# Mutating a nanobody against a bacterial PaaI family thioesterase

The target, a bacterial PaaI family thioesterase: MTLADTLDMRIDVLEREHAEMSMPISPAIYQAFGYVHGGATLALIESVASVASHAHAADDEIPFGVGIDVRHRHSGKAGRLHATADLDRIEPSSKVGRKLFWNVKATDDAGNVLSDGVFVAKIVPRSYVGYTG

The starting binder, a 122-residue nanobody: QVQLVESGGGLVQPGGSLRLSCAASGFISGMNIMGWYRQAPGKQRELVARFFSRGRTAYADSVKGRFTISGDNAKNTVYLQMNSLKPEDTAVYYCNAIEFSFGGGIRADYYWGQGTQVTVSS

Computed backbone of the complex, before any changes:
Amino acid sequence: MTLADTLDMRIDVLEREHAEMSMPISPAIYQAFGYVHGGATLALIESVASVASHAHAADDEIPFGVGIDVRHRHSGKAGRLHATADLDRIEPSSKVGRKLFWNVKATDDAGNVLSDGVFVAKIVPRSYVGYTG
Amino acid sequence: QVQLVESGGGLVQPGGSLRLSCAASGFISGMNIMGWYRQAPGKQRELVARFFSRGRTAYADSVKGRFTISGDNAKNTVYLQMNSLKPEDTAVYYCNAIEFSFGGGIRADYYWGQGTQVTVSS
Repeated sequence: MTLADTLDMRIDVLEREHAEMSMPISPAIYQAFGYVHGGATLALIESVASVASHAHAADDEIPFGVGIDVRHRHSGKAGRLHATADLDRIEPSSKVGRKLFWNVKATDDAGNVLSDGVFVAKIVPRSYVGYTG
Repeated sequence: QVQLVESGGGLVQPGGSLRLSCAASGFISGMNIMGWYRQAPGKQRELVARFFSRGRTAYADSVKGRFTISGDNAKNTVYLQMNSLKPEDTAVYYCNAIEFSFGGGIRADYYWGQGTQVTVSS
């Protein structure tokens, strides 16, 4: 059983400047007091931003996360976790490639904001990855 | 195993039209997007168009306004309507799918059809 099998994420919407993903809340992702572990919420947020970033990459390019600044406001308890990524801007990188700044948010079924912030991805040519990694 | 089958290529005069089709099967995760790339002799393969959720689309600048991608999500099928064709559109056109899965992070696996030749010549 992989983490992906346990989380059971799905892509609900994938557009060039907007993506949505969701996953069920189950006891497997709880922490103390029967609330969703913040790490599970972050995994969904990173996933939606990563999927959204791949929509901007050609087959000869590699997207990867380079920064995340997310605040937890409330914990999820039941139903599904929902996450969105909305493109804020694209900036050229100083050496090679470009950065995508995603506004990210996680909500419960009622639309309460659980976590939100910014995820930054960088897209570079596939040939460049060996020099940066 | 994921398979992509293209059809609709051929020889056409400048200003003509062609419609490409691609049918996909064998996706495991059900989380995929489809599109078209092309490769002209001596050039790198380039993205032509992508078909997204809710009918959203994206195009390379060189084809914008002339090509239209559409899709049938129930059949995992995408189409590329190519109008006002120019000699520089001559290329092998490849159907592409990206299948997403989670395995220590998001994985994006690329699948390719065998390609269909489009030749625009007077």

The site on the target combines a strand stretch from I11 to E15, a helical face running from S47 to H56, and the loop that follows, which carries D59. It mixes hydrophobic side chains with acidic ones and accessible backbone. The nanobody meets it with all three CDR loops and part of its framework. Residues are numbered sequentially along each chain, not by an antibody scheme.

Every structure and binding change here comes from a computational model, and none has been measured. Each mutant is built on the running best and compared with it.

## R50W

The R50W variant's predicted affinity sinks far below that of the running best, the starting design. In the binder's CDR2, R50 hydrogen-bonds to the backbone of target A55 and A57. With tryptophan there, the model finds no convincing way to dock the nanobody. A rigid indole probably cannot stand in for a long, flexible hydrogen-bond donor.

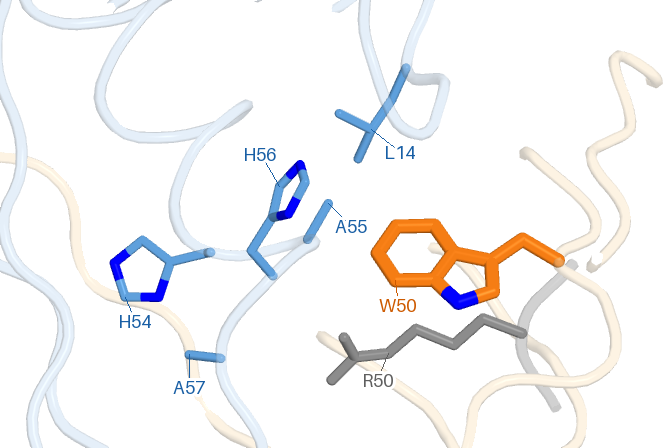
R50W near target L14, H54, A55, H56 and A57, with the old side chain in gray, the new one in orange and target residues in blue. Here and below, any dashes link polar atoms that lie close in one sampled model; only those that persist from model to model count as bonds in the text.

## Y110V

The binder bearing Y110V underperforms the running best in the prediction. Y110, in CDR3, rests against target D59. Valine makes no consistent contact, and the nanobody adopts a different pose, which suggests that this short side chain cannot cover the target's loop as tyrosine does.

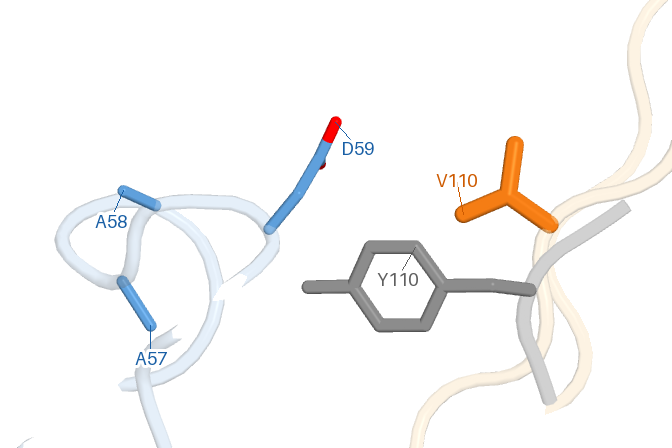
Y110V beside target A57, A58 and D59.

## F52N

The F52N substitution greatly reduces modelled affinity. F52, in CDR2, lies across target L14, E15, R16 and A55, linking the strand region to the helix. The asparagine mutant has no reliable pose. A small polar amide is likely a poor replacement for that broad nonpolar surface.

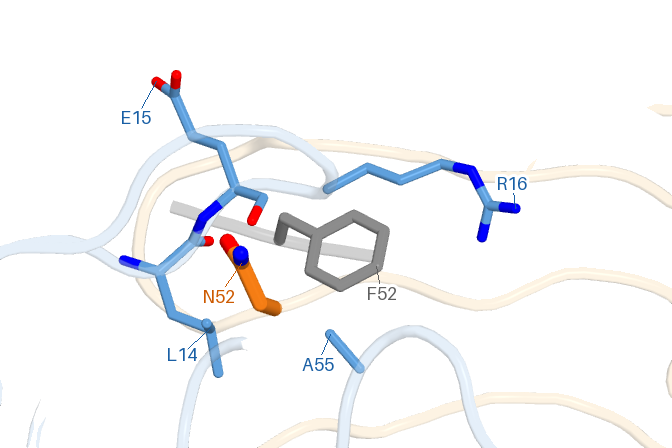
F52N with target L14, E15, R16 and A55, the mutant overlaid on the earlier design's pose.

## F52L

Predicted binding after F52L is much weaker. Leucine keeps the position hydrophobic, yet the phenylalanine's contacts again give way to an uncertain docking. Taken with F52N, this suggests that the patch around target L14 and A55 needs the size or flatness of a ring.

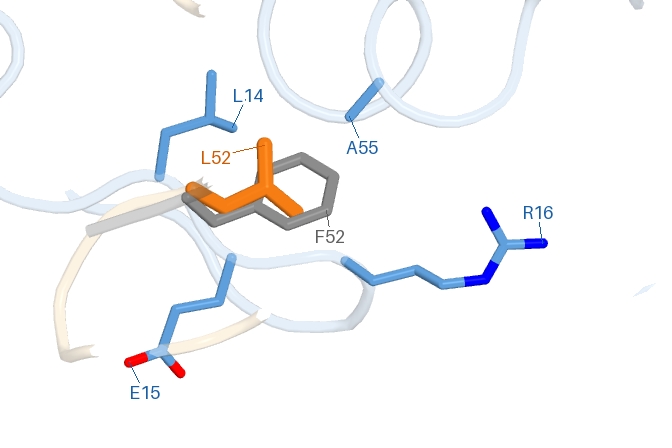
F52L superposed on the earlier design's pose, with target L14, E15, R16 and A55.

## R56K

R56K comes out positive for computed binding. The arginine, in CDR2, touches target E15 and forms a salt bridge with it. Lysine keeps the positive charge and the contact, but the bridge is no longer seen. The contacts don't explain the gain, though they imply that this particular bridge is dispensable. The R56K mutant becomes the running best.

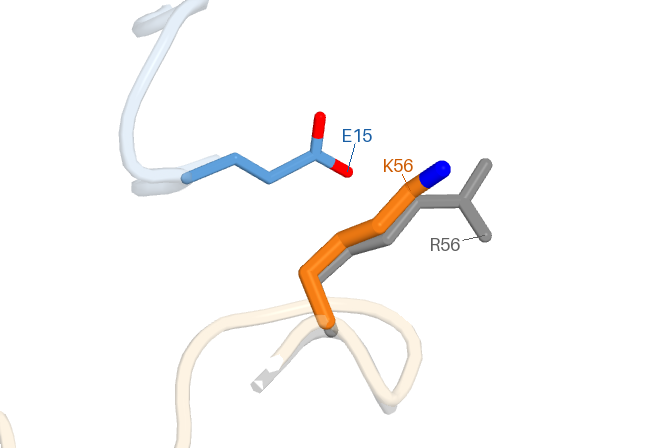
R56K next to target E15.

## F100H

Binding to the target after F100H is predicted to be sharply reduced. F100, in CDR3, nestles among target I11, L14, V51 and H54, a largely hydrophobic patch between strand and helix. With histidine, no dependable pose emerges. Its ring is smaller and more polar, and probably suits these neighbors poorly.

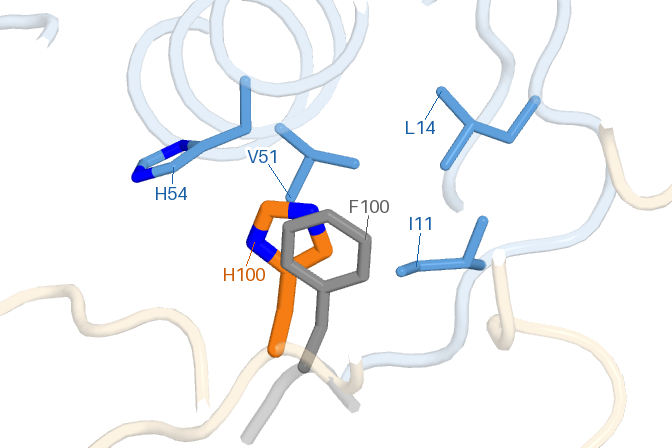
F100H with target I11, L14, V51 and H54, the mutant placed on the earlier design's pose.

## F102L

The F102L variant's computed affinity falls well below the running best. In that design, F102 of CDR3 leans on target I11 and M21. Leucine keeps both, reaches A4 and M9, and makes a backbone hydrogen bond to T2, while binder Y110 picks up target A58.

Elsewhere, however, framework residue Y37 loses its packing and hydrogen bond with target D59, and binder R50 loses its bond to A55. The new local contacts seem to come at the cost of the fit across the site.

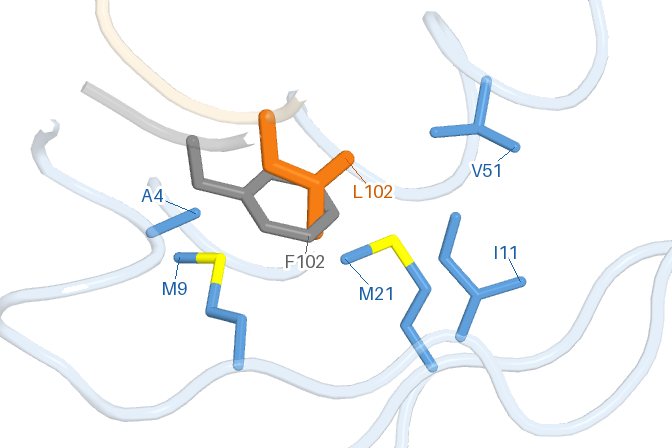
F102L among target A4, M9, I11, M21 and V51.

## F102A

The binder bearing F102A is predicted to perform far worse than the running best. Alanine gives up target I11 and M21 and only grazes A4, D5 and M9. Binder M31 gains target V13 and L14, but Y37 again releases D59, and F52 comes off A55. Both replacements at 102 suggest that the full ring helps seat the whole nanobody.

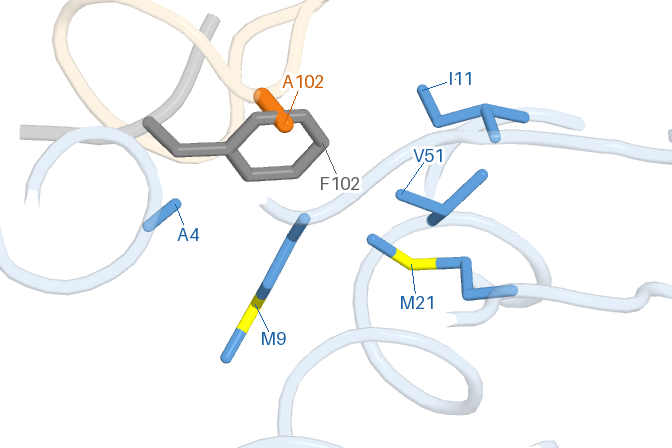
F102A shown with target A4, M9, I11, M21 and V51.

## F100L

The F100L substitution cuts predicted affinity heavily. Leucine retains target I11, L14 and H54 but misses V51. Binder F102 gains a backbone hydrogen bond to target T2, while Y37 parts from D59 and S53 no longer rests on V13. Leucine has the nonpolar character that histidine lacked, but is apparently too small to span the patch.

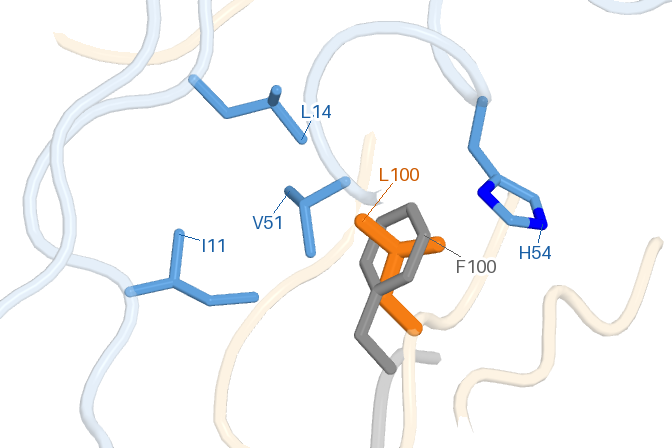
F100L facing target I11, L14, V51 and H54.

## R50H

Modelled binding after R50H is far weaker. The arginine's hydrogen bonds to the backbone of target A55 and A57 disappear, histidine finds no lasting partner, and the nanobody docks differently. Histidine can donate a hydrogen bond, but it is shorter and mostly uncharged, so it probably cannot serve the end of the helix as arginine does.

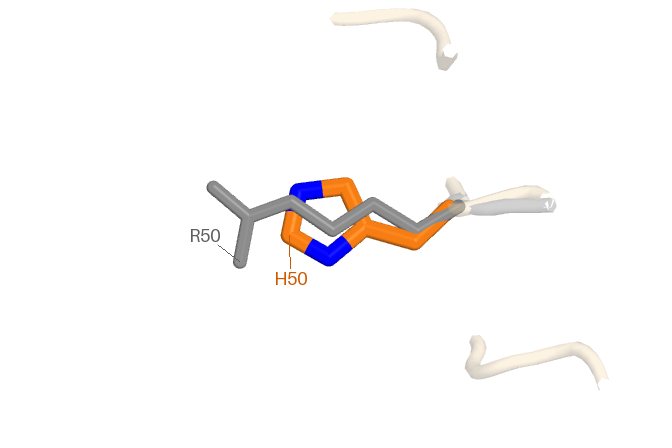
R50H with the old binder overlaid on the new pose, where no target residue is close enough to draw.

## I106V

Against the running best, I106V has a positive effect on computed binding. This CDR3 residue sits on the target's helix at S47, S50 and V51, and valine touches the same residues with one carbon fewer. The smaller branched side chain may fit more comfortably, though the unchanged contacts don't establish why. The mutation is carried forward, making R56K+I106V the running best.

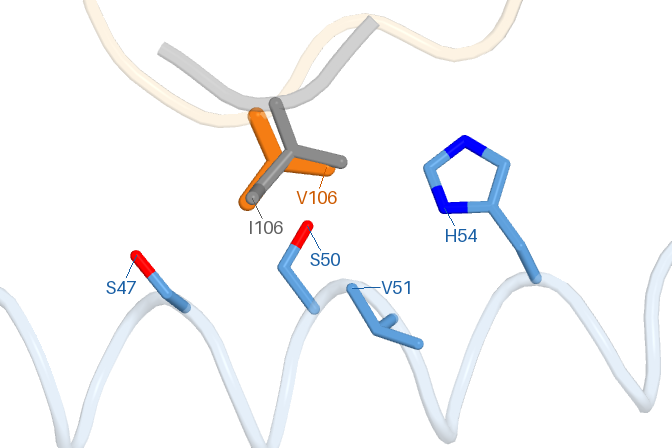
I106V against target S47, S50, V51 and H54.

## R54G

With R54G, predicted binding to the target is greatly reduced. Binder R54, in CDR2, lies against target V13 and forms a salt bridge with E15. Glycine holds neither, and the neighboring S53 loses its packing against V13 and L14. Removing the side chain, and adding backbone flexibility, probably loosens the loop's hold on the strand.

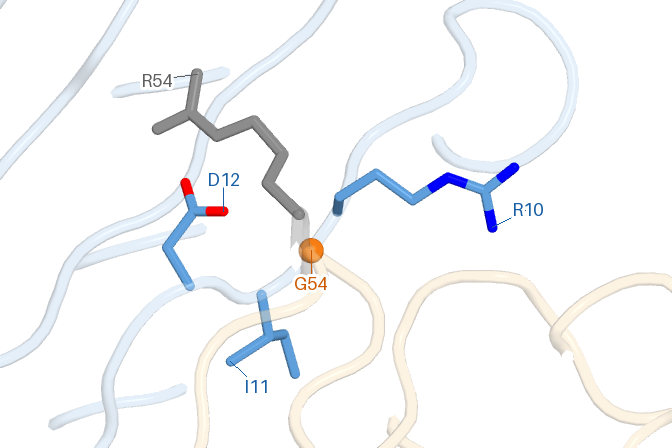
R54G with target R10, I11 and D12, the old binder superposed on the new pose.

## F100I

The F100I variant's affinity is predicted to land far below the running best. Isoleucine keeps target L14, V51 and H54 and adds A55, but gives up I11. Binder M31, F102 and V106 gain contacts with target L14, S47 and H54, respectively, while Y37 loses D59 and R50 loses its bond to A57.

Leucine missed V51, and isoleucine misses I11. Of the residues tried, only phenylalanine appears able to cover both sides of this patch.

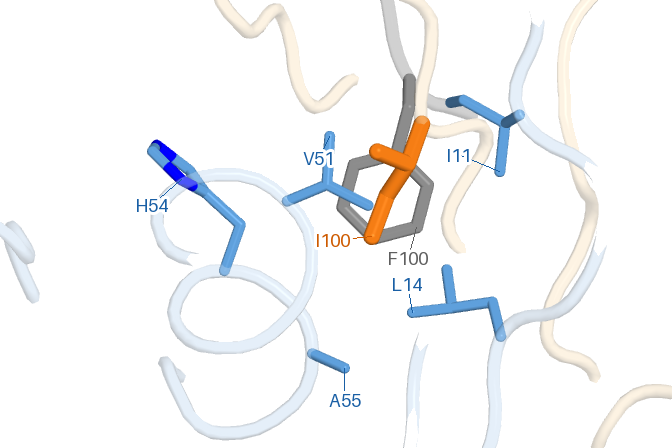
F100I with target I11, L14, V51, H54 and A55, the old binder placed on the new pose.

## S53N

The binder bearing S53N falls far short of the running best in the model. S53, in CDR2, fits against target V13 and L14 and hydrogen-bonds to the L14 backbone through both its own backbone and its side chain. Asparagine merely brushes the stretch from I11 to L14. Binder I33 also loses target A55, and R54 loses its salt bridge to E15. The larger side chain likely prevents the close approach that backbone pairing requires.

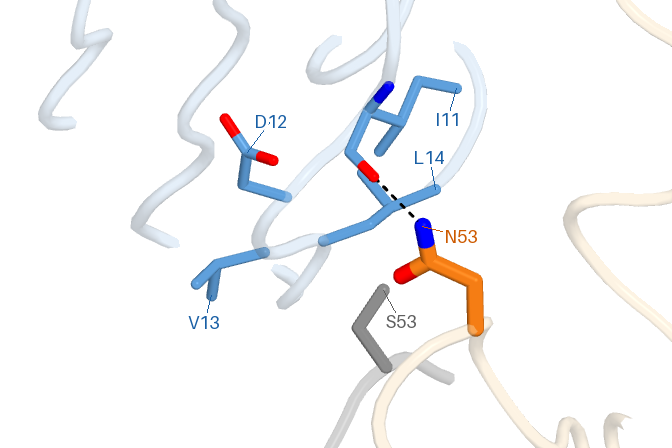
S53N along target I11, D12, V13 and L14, with the old binder overlaid on the new pose.

## R50L

The R50L substitution lowers computed affinity by a wide margin. Leucine's side chain cannot hydrogen-bond to the backbone of target A55 and A57, and it makes only a glancing contact with R16. Binder Y37 lets go of D59 as well. Together with tryptophan and histidine, this points to a need for arginine's combination of reach, charge and hydrogen-bond donors.

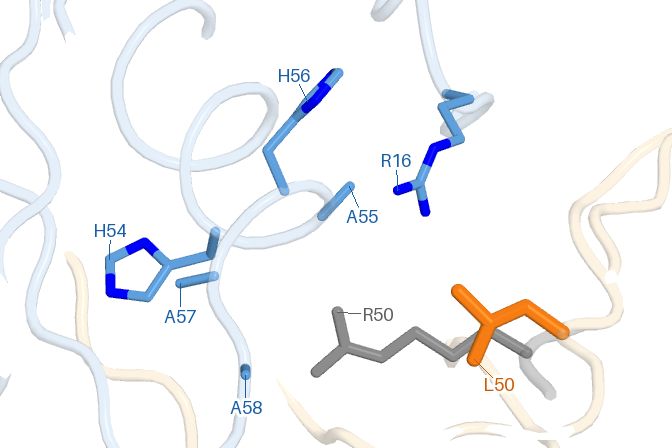
R50L near target R16, H54, A55, H56, A57 and A58.

## Y110W

Binding after Y110W is expected to be much weaker. Tyrosine's contact with target D59 is lost, and tryptophan makes no steady one of its own. The pose shifts, separating binder Y37 from D59 and R50 from A57. Since both a smaller and a larger residue move the nanobody, tyrosine's particular shape probably matters here.

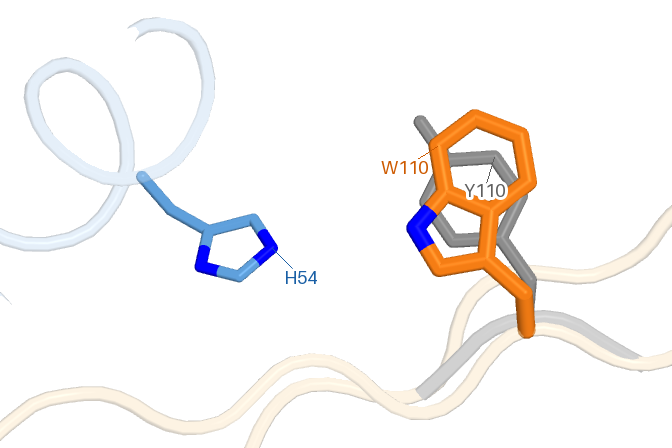
Y110W with target H54, the old binder superposed on the new pose.

## R54M

The computed effect of R54M on binding is strongly negative. The arginine's contact with target V13 and salt bridge to E15 are gone, and methionine instead meets R10, D12 and R80 in a different pose. Methionine supplies the length that glycine lacked, so the missing positive charge is a plausible cause common to both mutants.

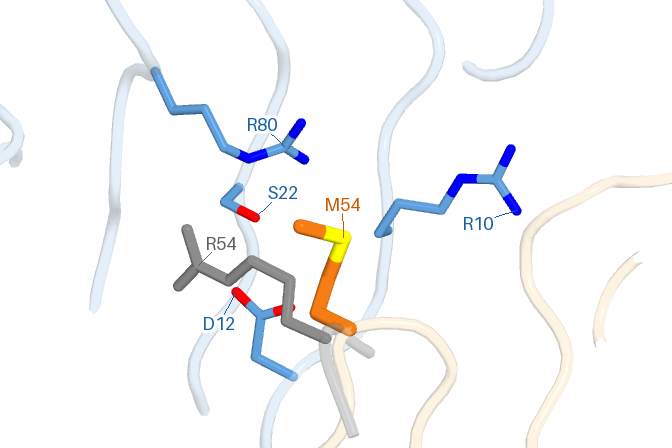
R54M with target R10, D12, S22 and R80, the old binder overlaid on the new pose.

## The best design: R56K+I106V

The best design overall is R56K+I106V: QVQLVESGGGLVQPGGSLRLSCAASGFISGMNIMGWYRQAPGKQRELVARFFSRGKTAYADSVKGRFTISGDNAKNTVYLQMNSLKPEDTAVYYCNAIEFSFGGGVRADYYWGQGTQVTVSS

It is predicted to bind far better than the starting design, and its interface is modelled with confidence. Each of its conservative mutations brought a predicted gain when it was added.

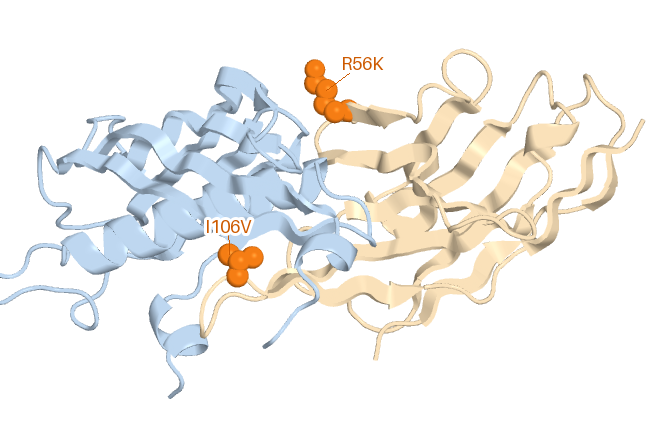
The final complex, with the target in pale blue, the binder in pale orange and the side chains changed from the start as orange spheres.

## What this target wants from a binder

The predictions favor phenylalanine at binder positions 52, 100 and 102, covering the largely hydrophobic surface formed by target M9, I11, L14, M21, V51 and A55. Leucine is not an adequate substitute at any of them. Along the target's strand, they favor a small serine at binder 53 for hydrogen bonding to the L14 backbone, and arginine at 54 for the salt bridge to E15.

At the end of the helix, the preference is for arginine at binder 50, reaching the backbone of target A55 and A57, and tyrosine at 110 against D59. Framework residues Y37, R45 and W112 also meet D59. They were never mutated, but loss of the Y37 contact recurs among mutants with much weaker predicted binding.

The modelled gains come from modest trims that keep a side chain's character: lysine at binder 56 and valine at 106. The predictions argue against shrinking the phenylalanines, replacing the arginines at 50 and 54, enlarging 53 or resizing 110. They also argue against taking new contacts as progress when established ones are lost elsewhere in the site.